# Designing a minibinder for phosphopantetheine adenylyltransferase

The target is phosphopantetheine adenylyltransferase from Actinomycetes.

Target sequence: MIALFPGSFDPFTNGHLDVAQRAAEVADLLIIGVGINPAKRGLIEPARRVALIEEATAHLERVEVVALSGATMDEARRLGAHLIVKGVRGAQDADFEGPQAALNLEVGGVDTWWIPARPGLGHVSSSAVRELLSLKKDISRYVPPALARYLTDNRN

Starting binder sequence: SNAMSYEDYLADLKERERLKKLVYPMYAWVDPDAPPEDKKEMLRLIYELLPVNRRIMAYEDEMRRKYGLN

Here is the predicted structure of the unmutated complex.
Amino acid sequence: MIALFPGSFDPFTNGHLDVAQRAAEVADLLIIGVGINPAKRGLIEPARRVALIEEATAHLERVEVVALSGATMDEARRLGAHLIVKGVRGAQDADFEGPQAALNLEVGGVDTWWIPARPGLGHVSSSAVRELLSLKKDISRYVPPALARYLTDNRN
Amino acid sequence: SNAMSYEDYLADLKERERLKKLVYPMYAWVDPDAPPEDKKEMLRLIYELLPVNRRIMAYEDEMRRKYGLN
């Protein structure tokens, strides 16, 4: 069973790492798919995001990281993924992810499974990390070490 | 109600493809941490697309039932 874990990952967080680790334990292959918004620059260049996620997940077996250039369900089929995996941190995430899961299944024929955030990771998010960075606060508790080093070094 | 015409079905097929081209590129990067405007737009497109797809499926199911597709 091949699973796709899609997201912007800008940046990849300890919440994302927990989801990836748990998904990789049950999948034959986990593909972490980095979604690209061609209309906007993110915090981290897409190719750099891929490289940093590869470093952050290097200790996990059967994990690959790729950039996604098309619709998630089309990319899942192209990559041979039978399943989309998403992390859910609470009711607000579920409200957003539910309609997407319905579309993926009804139109794309690809099911979505949710992994609930562990206690203590429910408030970890890319947007929270971006906000802390804008306030010049320490983000090392919220992201894998590779991300913390990159984001700290590039601010100095 | 009256059955959807073949012309209506063809129009829905075209509309589904149009909406897919708008919403599918957003899927990879619009996540719960995306700006509220982008999340709202993606959900709007999903809610337009789902009924279109359901009408298409209903038409195809009716044709399968009526003409015995295998």

All structures and outcomes here are computed predictions, untested by experiment.

## Candidate 1

How does the A28P/M42F variant bind the target compared with the starting binder?

Prediction: It binds more tightly in the model and becomes the parent sequence. In the binder's loop, Pro28 rests against target Gly35 and Gly70, which alanine only grazes, and makes a backbone hydrogen bond with Gly35. On binder helix 2, Phe42 keeps methionine's contact with target Gln100 and adds Phe96. A stiffer loop and aromatic packing may both help.

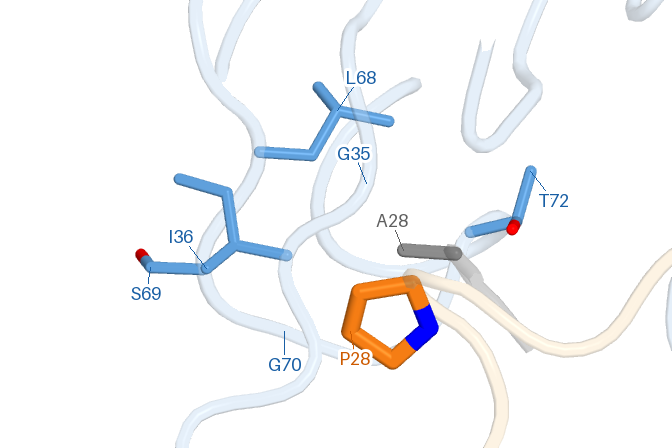
A28P beside target Gly35 and Gly70, with the old side chain gray, the new one orange and target residues blue. Dashes in these pictures mark polar contacts in a single prediction; the text follows the consensus of the predictions, so the two can differ.

## Candidate 2

Would D31Q/L50E be a step backward for this binder?

Prediction: Yes, computed binding worsens sharply. Binder loop residue 31 trades its hydrogen bonds to target Ser8 for one to Lys86. On binder helix 2, Leu50 lies against target Ala102, Leu103 and Glu106, whereas glutamate only brushes Leu103, perhaps repelled by Glu106. Either mutation could be responsible.

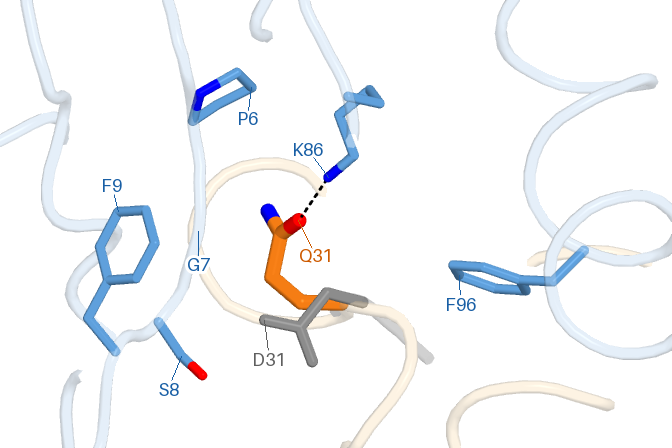
D31Q with target Gly7, Ser8 and Lys86.

## Candidate 3

Does Y24D/W29S/V30L reduce the binder's affinity for the target?

Prediction: Yes, it reduces the expected affinity. On binder helix 1, Asp24 loses tyrosine's contact with target Met73 and brings a negative charge near target Asp74. In the binder's loop, Ser29 gives up tryptophan's contact with target Ile36, while Leu30 still meets target Phe96. Repulsion and the loss of two rings are plausible causes.

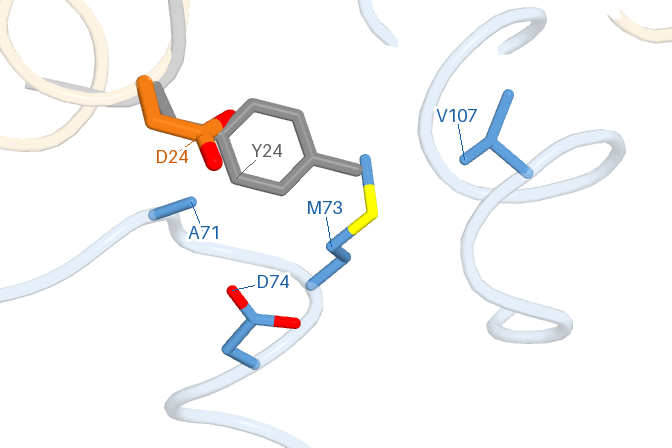
Y24D with target Ala71, Met73 and Asp74.

## Candidate 4

Does binding to the target drop with L49E/N53Q?

Prediction: Yes, modelled binding drops. Both binder helix 2 positions keep their partners: Glu49 touches target Leu103, and Gln53 still hydrogen-bonds to the backbone of target Glu106. No lost contact explains the result, though a charged glutamate may be a poor neighbor for leucine.

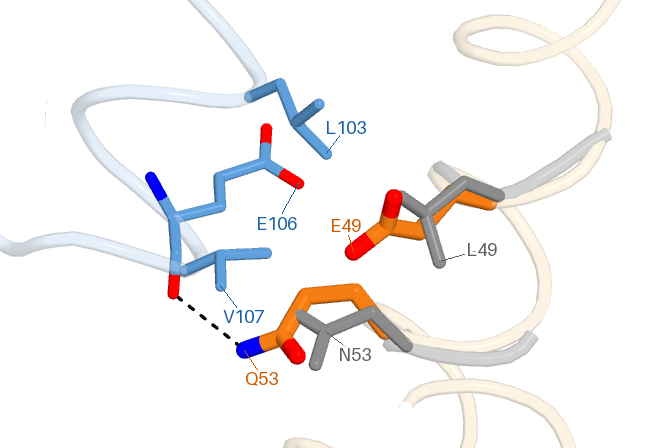
L49E and N53Q with target Leu103, Glu106 and Val107.

## Candidate 5

Y24F/Y27R/L49I: keep or toss, binding-wise?

Prediction: Toss; predicted binding is far weaker. Tyr27, on binder helix 1, sits among target Ala71, Thr72, Met73, Gln100 and Leu103 and hydrogen-bonds to Asn104. Arginine finds no lasting partner, and vacating that site is probably the main cost. Binder Ile49 also loosens against target Leu103, which binder Phe24 now reaches.

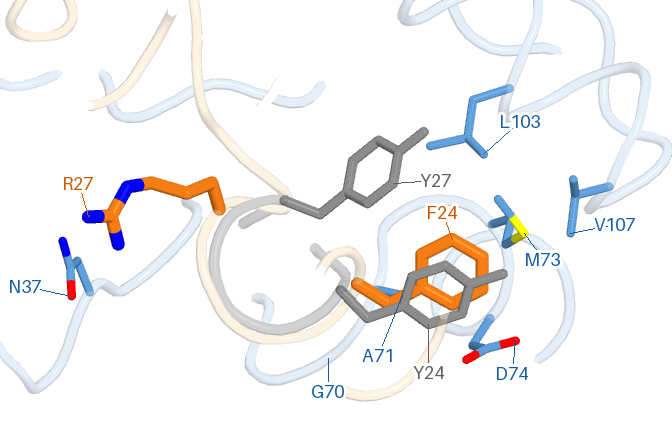
Y27R and Y24F with target Ala71, Met73 and Leu103.

## Candidate 6

How does the M4E/P28A variant bind compared with the parent sequence?

Prediction: It is expected to bind more weakly. Binder residue 4 stays off the interface in either form. Binder Ala28 makes a backbone hydrogen bond with target Ile36 in place of Gly35 and loses proline's fit against target Gly35 and Gly70, so the missing proline is the likelier cause.

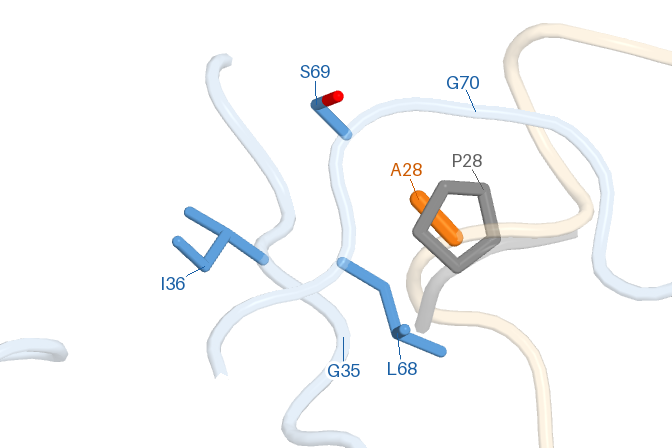
P28A with target Gly35, Ile36 and Gly70.

## Candidate 7

Would D38T/R54N set this binder back?

Prediction: Yes, computed binding worsens greatly. Binder helix 2 loses two salt bridges, from Asp38 to target Lys40 and from Arg54 to target Glu106. The neutral replacements make little or no contact. Charge pairing appears to matter, though the two losses cannot be weighed separately.

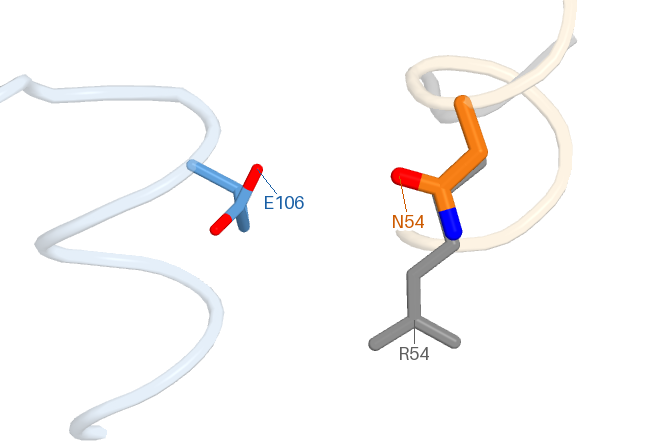
R54N with target Glu106.

## Candidate 8

Does Y24F/P32R/N53H lower the binder's affinity?

Prediction: No, it leaves predicted affinity about as is, and the parent sequence stays. In the binder's loop, Arg32 gains a salt bridge to target Asp93 and a hydrogen bond to the Gly87 backbone, but loses proline's contact with Glu97 and approaches the target's positive Arg89. These effects may cancel. Binder Phe24 and His53 preserve their predecessors' contacts.

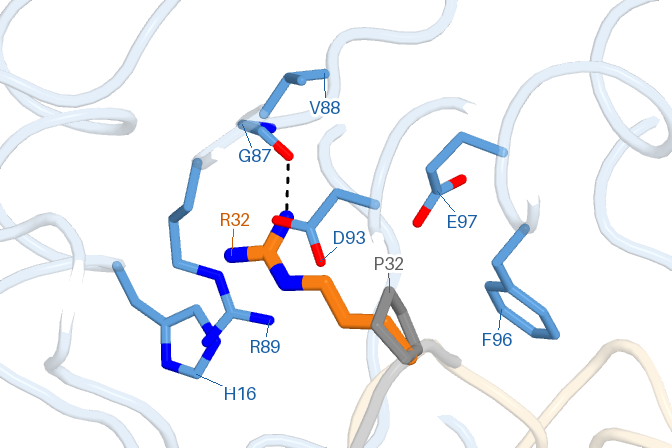
P32R with target Gly87, Arg89 and Asp93.

## Candidate 9

Does binding drop for the Y27N/W29Y/K39Q variant?

Prediction: No, modelled binding climbs, and this becomes the parent sequence. Binder Asn27 covers less surface than tyrosine but keeps a hydrogen bond to target Asn104, adding others to Thr72 and, through its own backbone, Gln100. Binder Tyr29 retains tryptophan's contacts, reaches target Gly35 and hydrogen-bonds to Asn37. On binder helix 2, Gln39 touches target Phe96 as lysine does. Better polar pairing is a likely reason, though no mutation is tested alone.

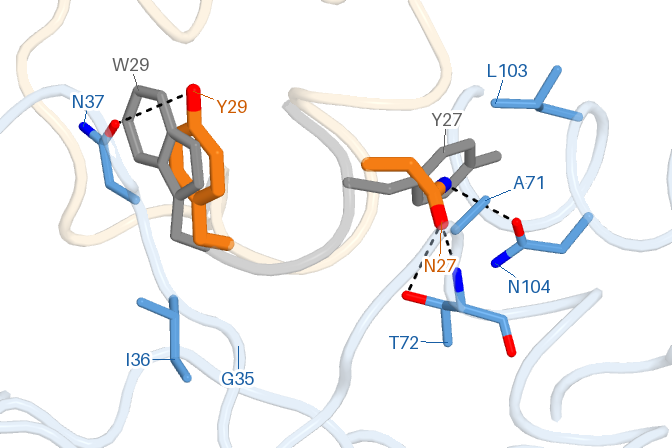
Y27N and W29Y with target Asn37, Thr72 and Asn104.

## Candidate 10

Y24F/N53H: keep or toss?

Prediction: Either; computed binding is essentially unaffected, so the parent sequence stays. Binder Phe24 meets target Ala71, Met73 and Val107 just as tyrosine does, suggesting that the hydroxyl is dispensable. Binder His53 preserves asparagine's hydrogen bond to the backbone of target Glu106.

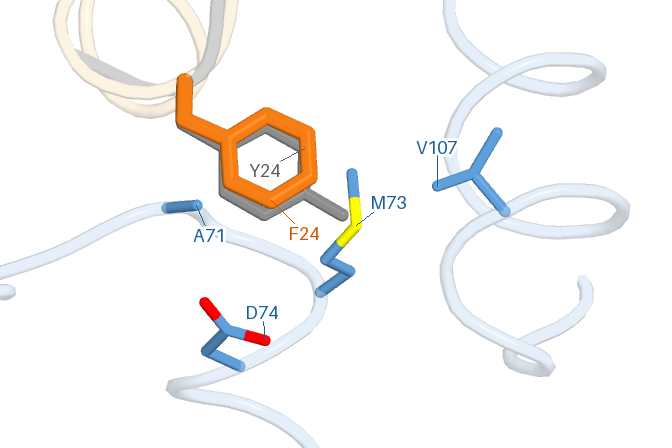
Y24F with target Ala71, Met73 and Val107.

## Candidate 11

How does V23L/Y29S/Q39W compare with the parent sequence in binding?

Prediction: It binds far more weakly in the model. Binder Ser29 loses tyrosine's contact with target Gly35 and its hydrogen bond to Asn37, and nearby binder Asn27 lets go of target Gln100 and Asn104. Binder Leu23 makes no lasting contact, and Trp39 stays on target Phe96. Removing the ring may unsettle the loop, although the other mutations could contribute.

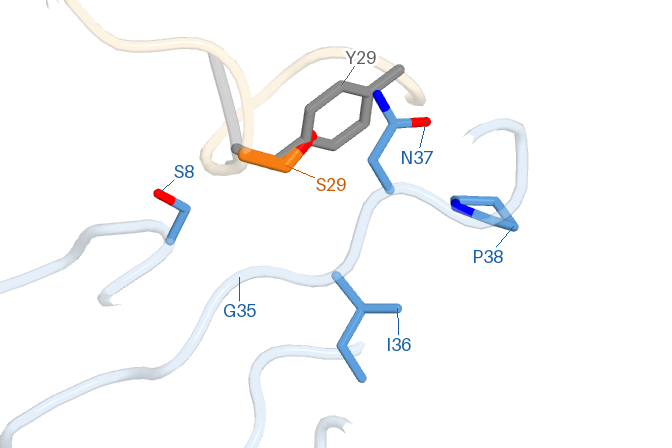
Y29S with target Gly35, Ile36 and Asn37.

## Candidate 12

Would L22I/Y24F/D61E be a step backward?

Prediction: No, for expected binding it is more like standing still, and the mutations are not kept. Binder residues 22 and 61, on helices 1 and 2, do not engage the target before or after. Binder Phe24 again supplies a ring against target Ala71, Met73 and Val107.

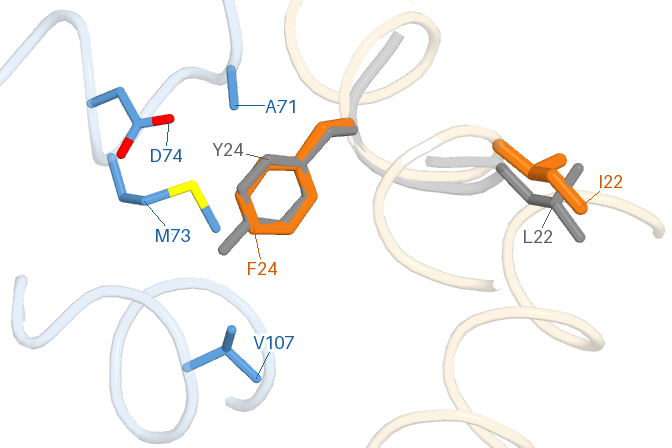
Y24F and L22I, shown with target Ala71, Met73 and Val107.

## Candidate 13

Does P28M/Y29N/I46M reduce affinity for the target?

Prediction: Yes, it greatly reduces predicted affinity. Binder Asn29 hydrogen-bonds to the backbone of target Ile36 instead of to Asn37, and binder Asn27 shifts from the side chain of target Thr72 toward Met73. The binder's Met28 and Met46 add contacts with target Gly35 and Gln100, respectively. Those gains may not offset a loop reshaped by losing proline and tyrosine.

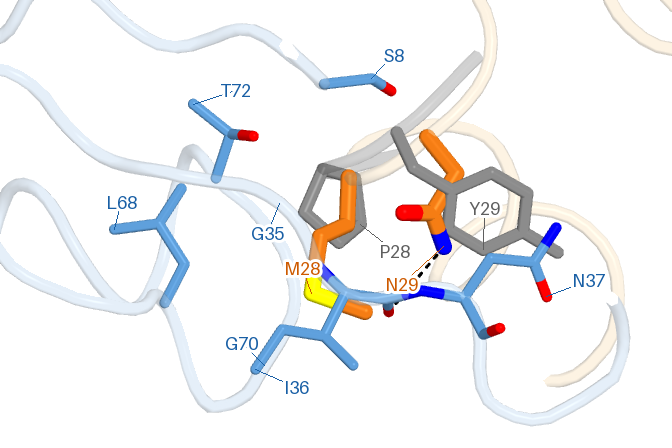
P28M and Y29N with target Gly35, Ile36, Asn37 and Leu68.

## Candidate 14

Does binding drop with N27Y/Y47K?

Prediction: Yes, computed binding drops. Binder Tyr27 regains broad contact with target Met73 and Leu103 but lacks asparagine's hydrogen bonds to Thr72. On binder helix 2, Lys47 touches target Pro99 as tyrosine does. Polar pairing at position 27 may be worth more than bulk, though the lysine could share the blame.

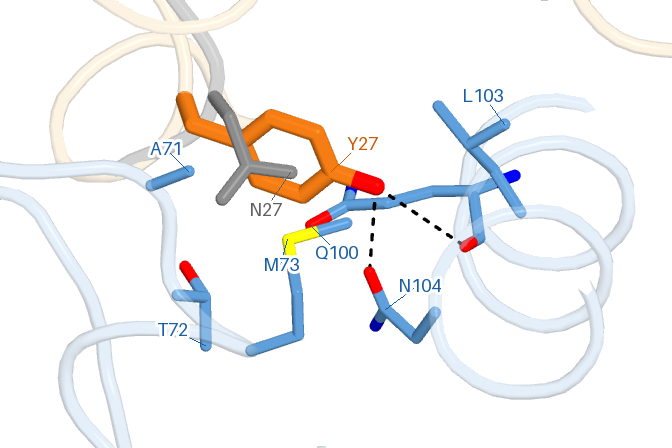
N27Y with target Thr72, Met73, Leu103 and Asn104.

## Candidate 15

Y24V/L43H: keep or toss, as far as binding goes?

Prediction: Toss; modelled binding is much worse. Binder Val24 falls short of target Val107, which tyrosine reaches. On binder helix 2, His43 gains a hydrogen bond to the backbone of target Phe96 but sets a polar ring against Phe96 and Pro99, a nonpolar patch that probably suits leucine better.

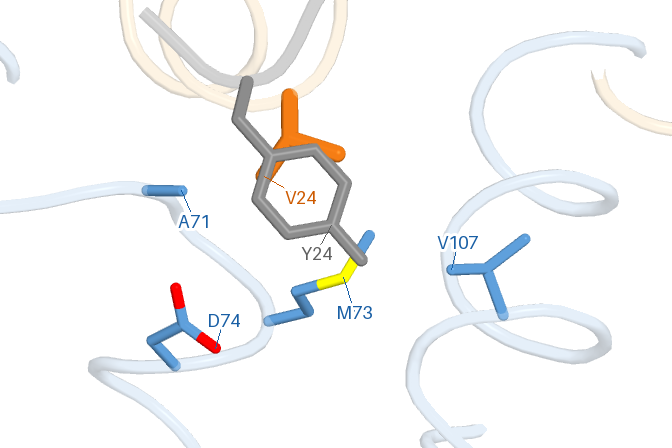
Y24V with target Ala71, Met73 and Val107.

## Candidate 16

How does the M4E/Y24F variant bind relative to the parent sequence?

Prediction: It is expected to bind much as the parent sequence does, and does not replace it. Binder Glu4 stays clear of the target, and Phe24 keeps tyrosine's partners. This tolerance of M4E supports the idea that P28A causes the loss in candidate 6.

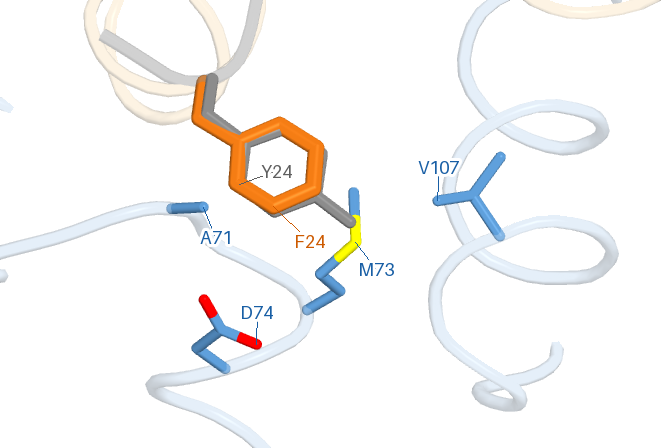
Y24F with target Ala71, Met73, Asp74 and Val107.

## Candidate 17

Would Y24H/L43V be a step backward for this binder?

Prediction: Yes, predicted binding worsens steeply. Binder His24 keeps target Ala71 and Met73 but loses Val107, while binder Val43 still touches target Phe96 and Pro99. So small a change in contacts hardly explains the size of the drop. Both positions may need larger nonpolar side chains.

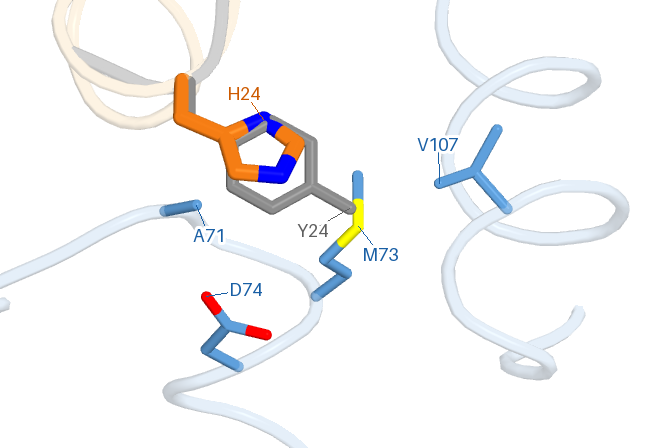
Y24H with target Ala71, Met73 and Val107.

## Candidate 18

Does Q39I/Y47K reduce the binder's affinity?

Prediction: No, computed affinity is about unchanged, and the parent sequence stays. Binder Ile39 takes over glutamine's contact with target Phe96, while binder Lys47 leaves target Pro99 at little apparent cost. This points toward N27Y as the liability in candidate 14.

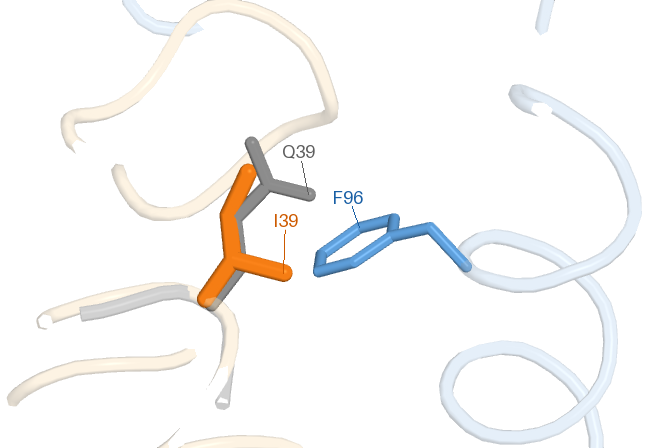
Q39I with target Phe96.

## Candidate 19

Does binding drop for the N27Q/Q39V/N53H variant?

Prediction: No, modelled binding holds steady, and the parent sequence is retained. Binder Gln27 hydrogen-bonds with target Thr72, Met73, Gln100 and Asn104, so the longer amide seems able to stand in for asparagine. Binder Val39 and His53 keep their positions' contacts, although Tyr29 loses its hydrogen bond to target Asn37.

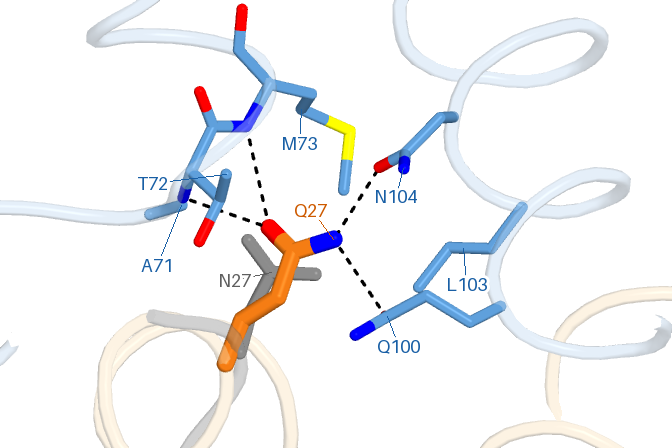
N27Q with target Thr72, Met73, Gln100 and Asn104.

## Which design comes out best?

Candidate 9 does, carrying Y27N/A28P/W29Y/K39Q/M42F relative to the start. It is predicted to bind far better than the starting binder, and its interface is modelled with confidence.

Final sequence: SNAMSYEDYLADLKERERLKKLVYPMNPYVDPDAPPEDQKEFLRLIYELLPVNRRIMAYEDEMRRKYGLN

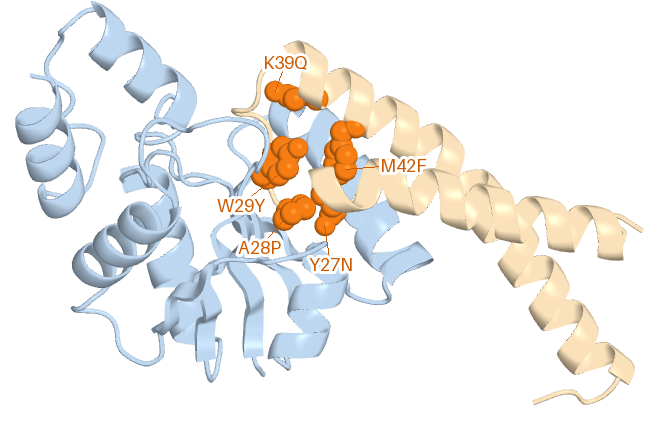
The final complex, with the target pale blue, the binder pale orange and side chains that differ from the start as orange spheres.

## What does this target want from a binder?

Because the mutations come in groups, preferences at single positions are inferences.

On binder helix 1, the predictions favor tyrosine or phenylalanine at 24, against target Ala71, Met73 and Val107, and an amide at 27 that hydrogen-bonds to target Thr72 and Asn104. In the binder's loop they favor Pro28 by target Gly70, an aromatic ring at 29 by target Ile36 and Asn37, and Asp31 bonded to target Ser8. Binder Asp33 pairs with target Arg89 but is never varied.

On binder helix 2, they favor nonpolar Phe42, Leu43, Ile46, Leu49 and Leu50 along the target surface from Phe96 to Val107, flanked by salt bridges from binder Asp38 and Arg54. Binder positions 39 and 47 are more forgiving, and 53 accepts histidine.

The predictions disfavor designs with acidic residues at binder positions 24, 49 or 50, arginine at 27, smaller or more polar replacements at 24 and 43, or serine or asparagine at 29, as well as those that give up Pro28 or the flanking salt bridges.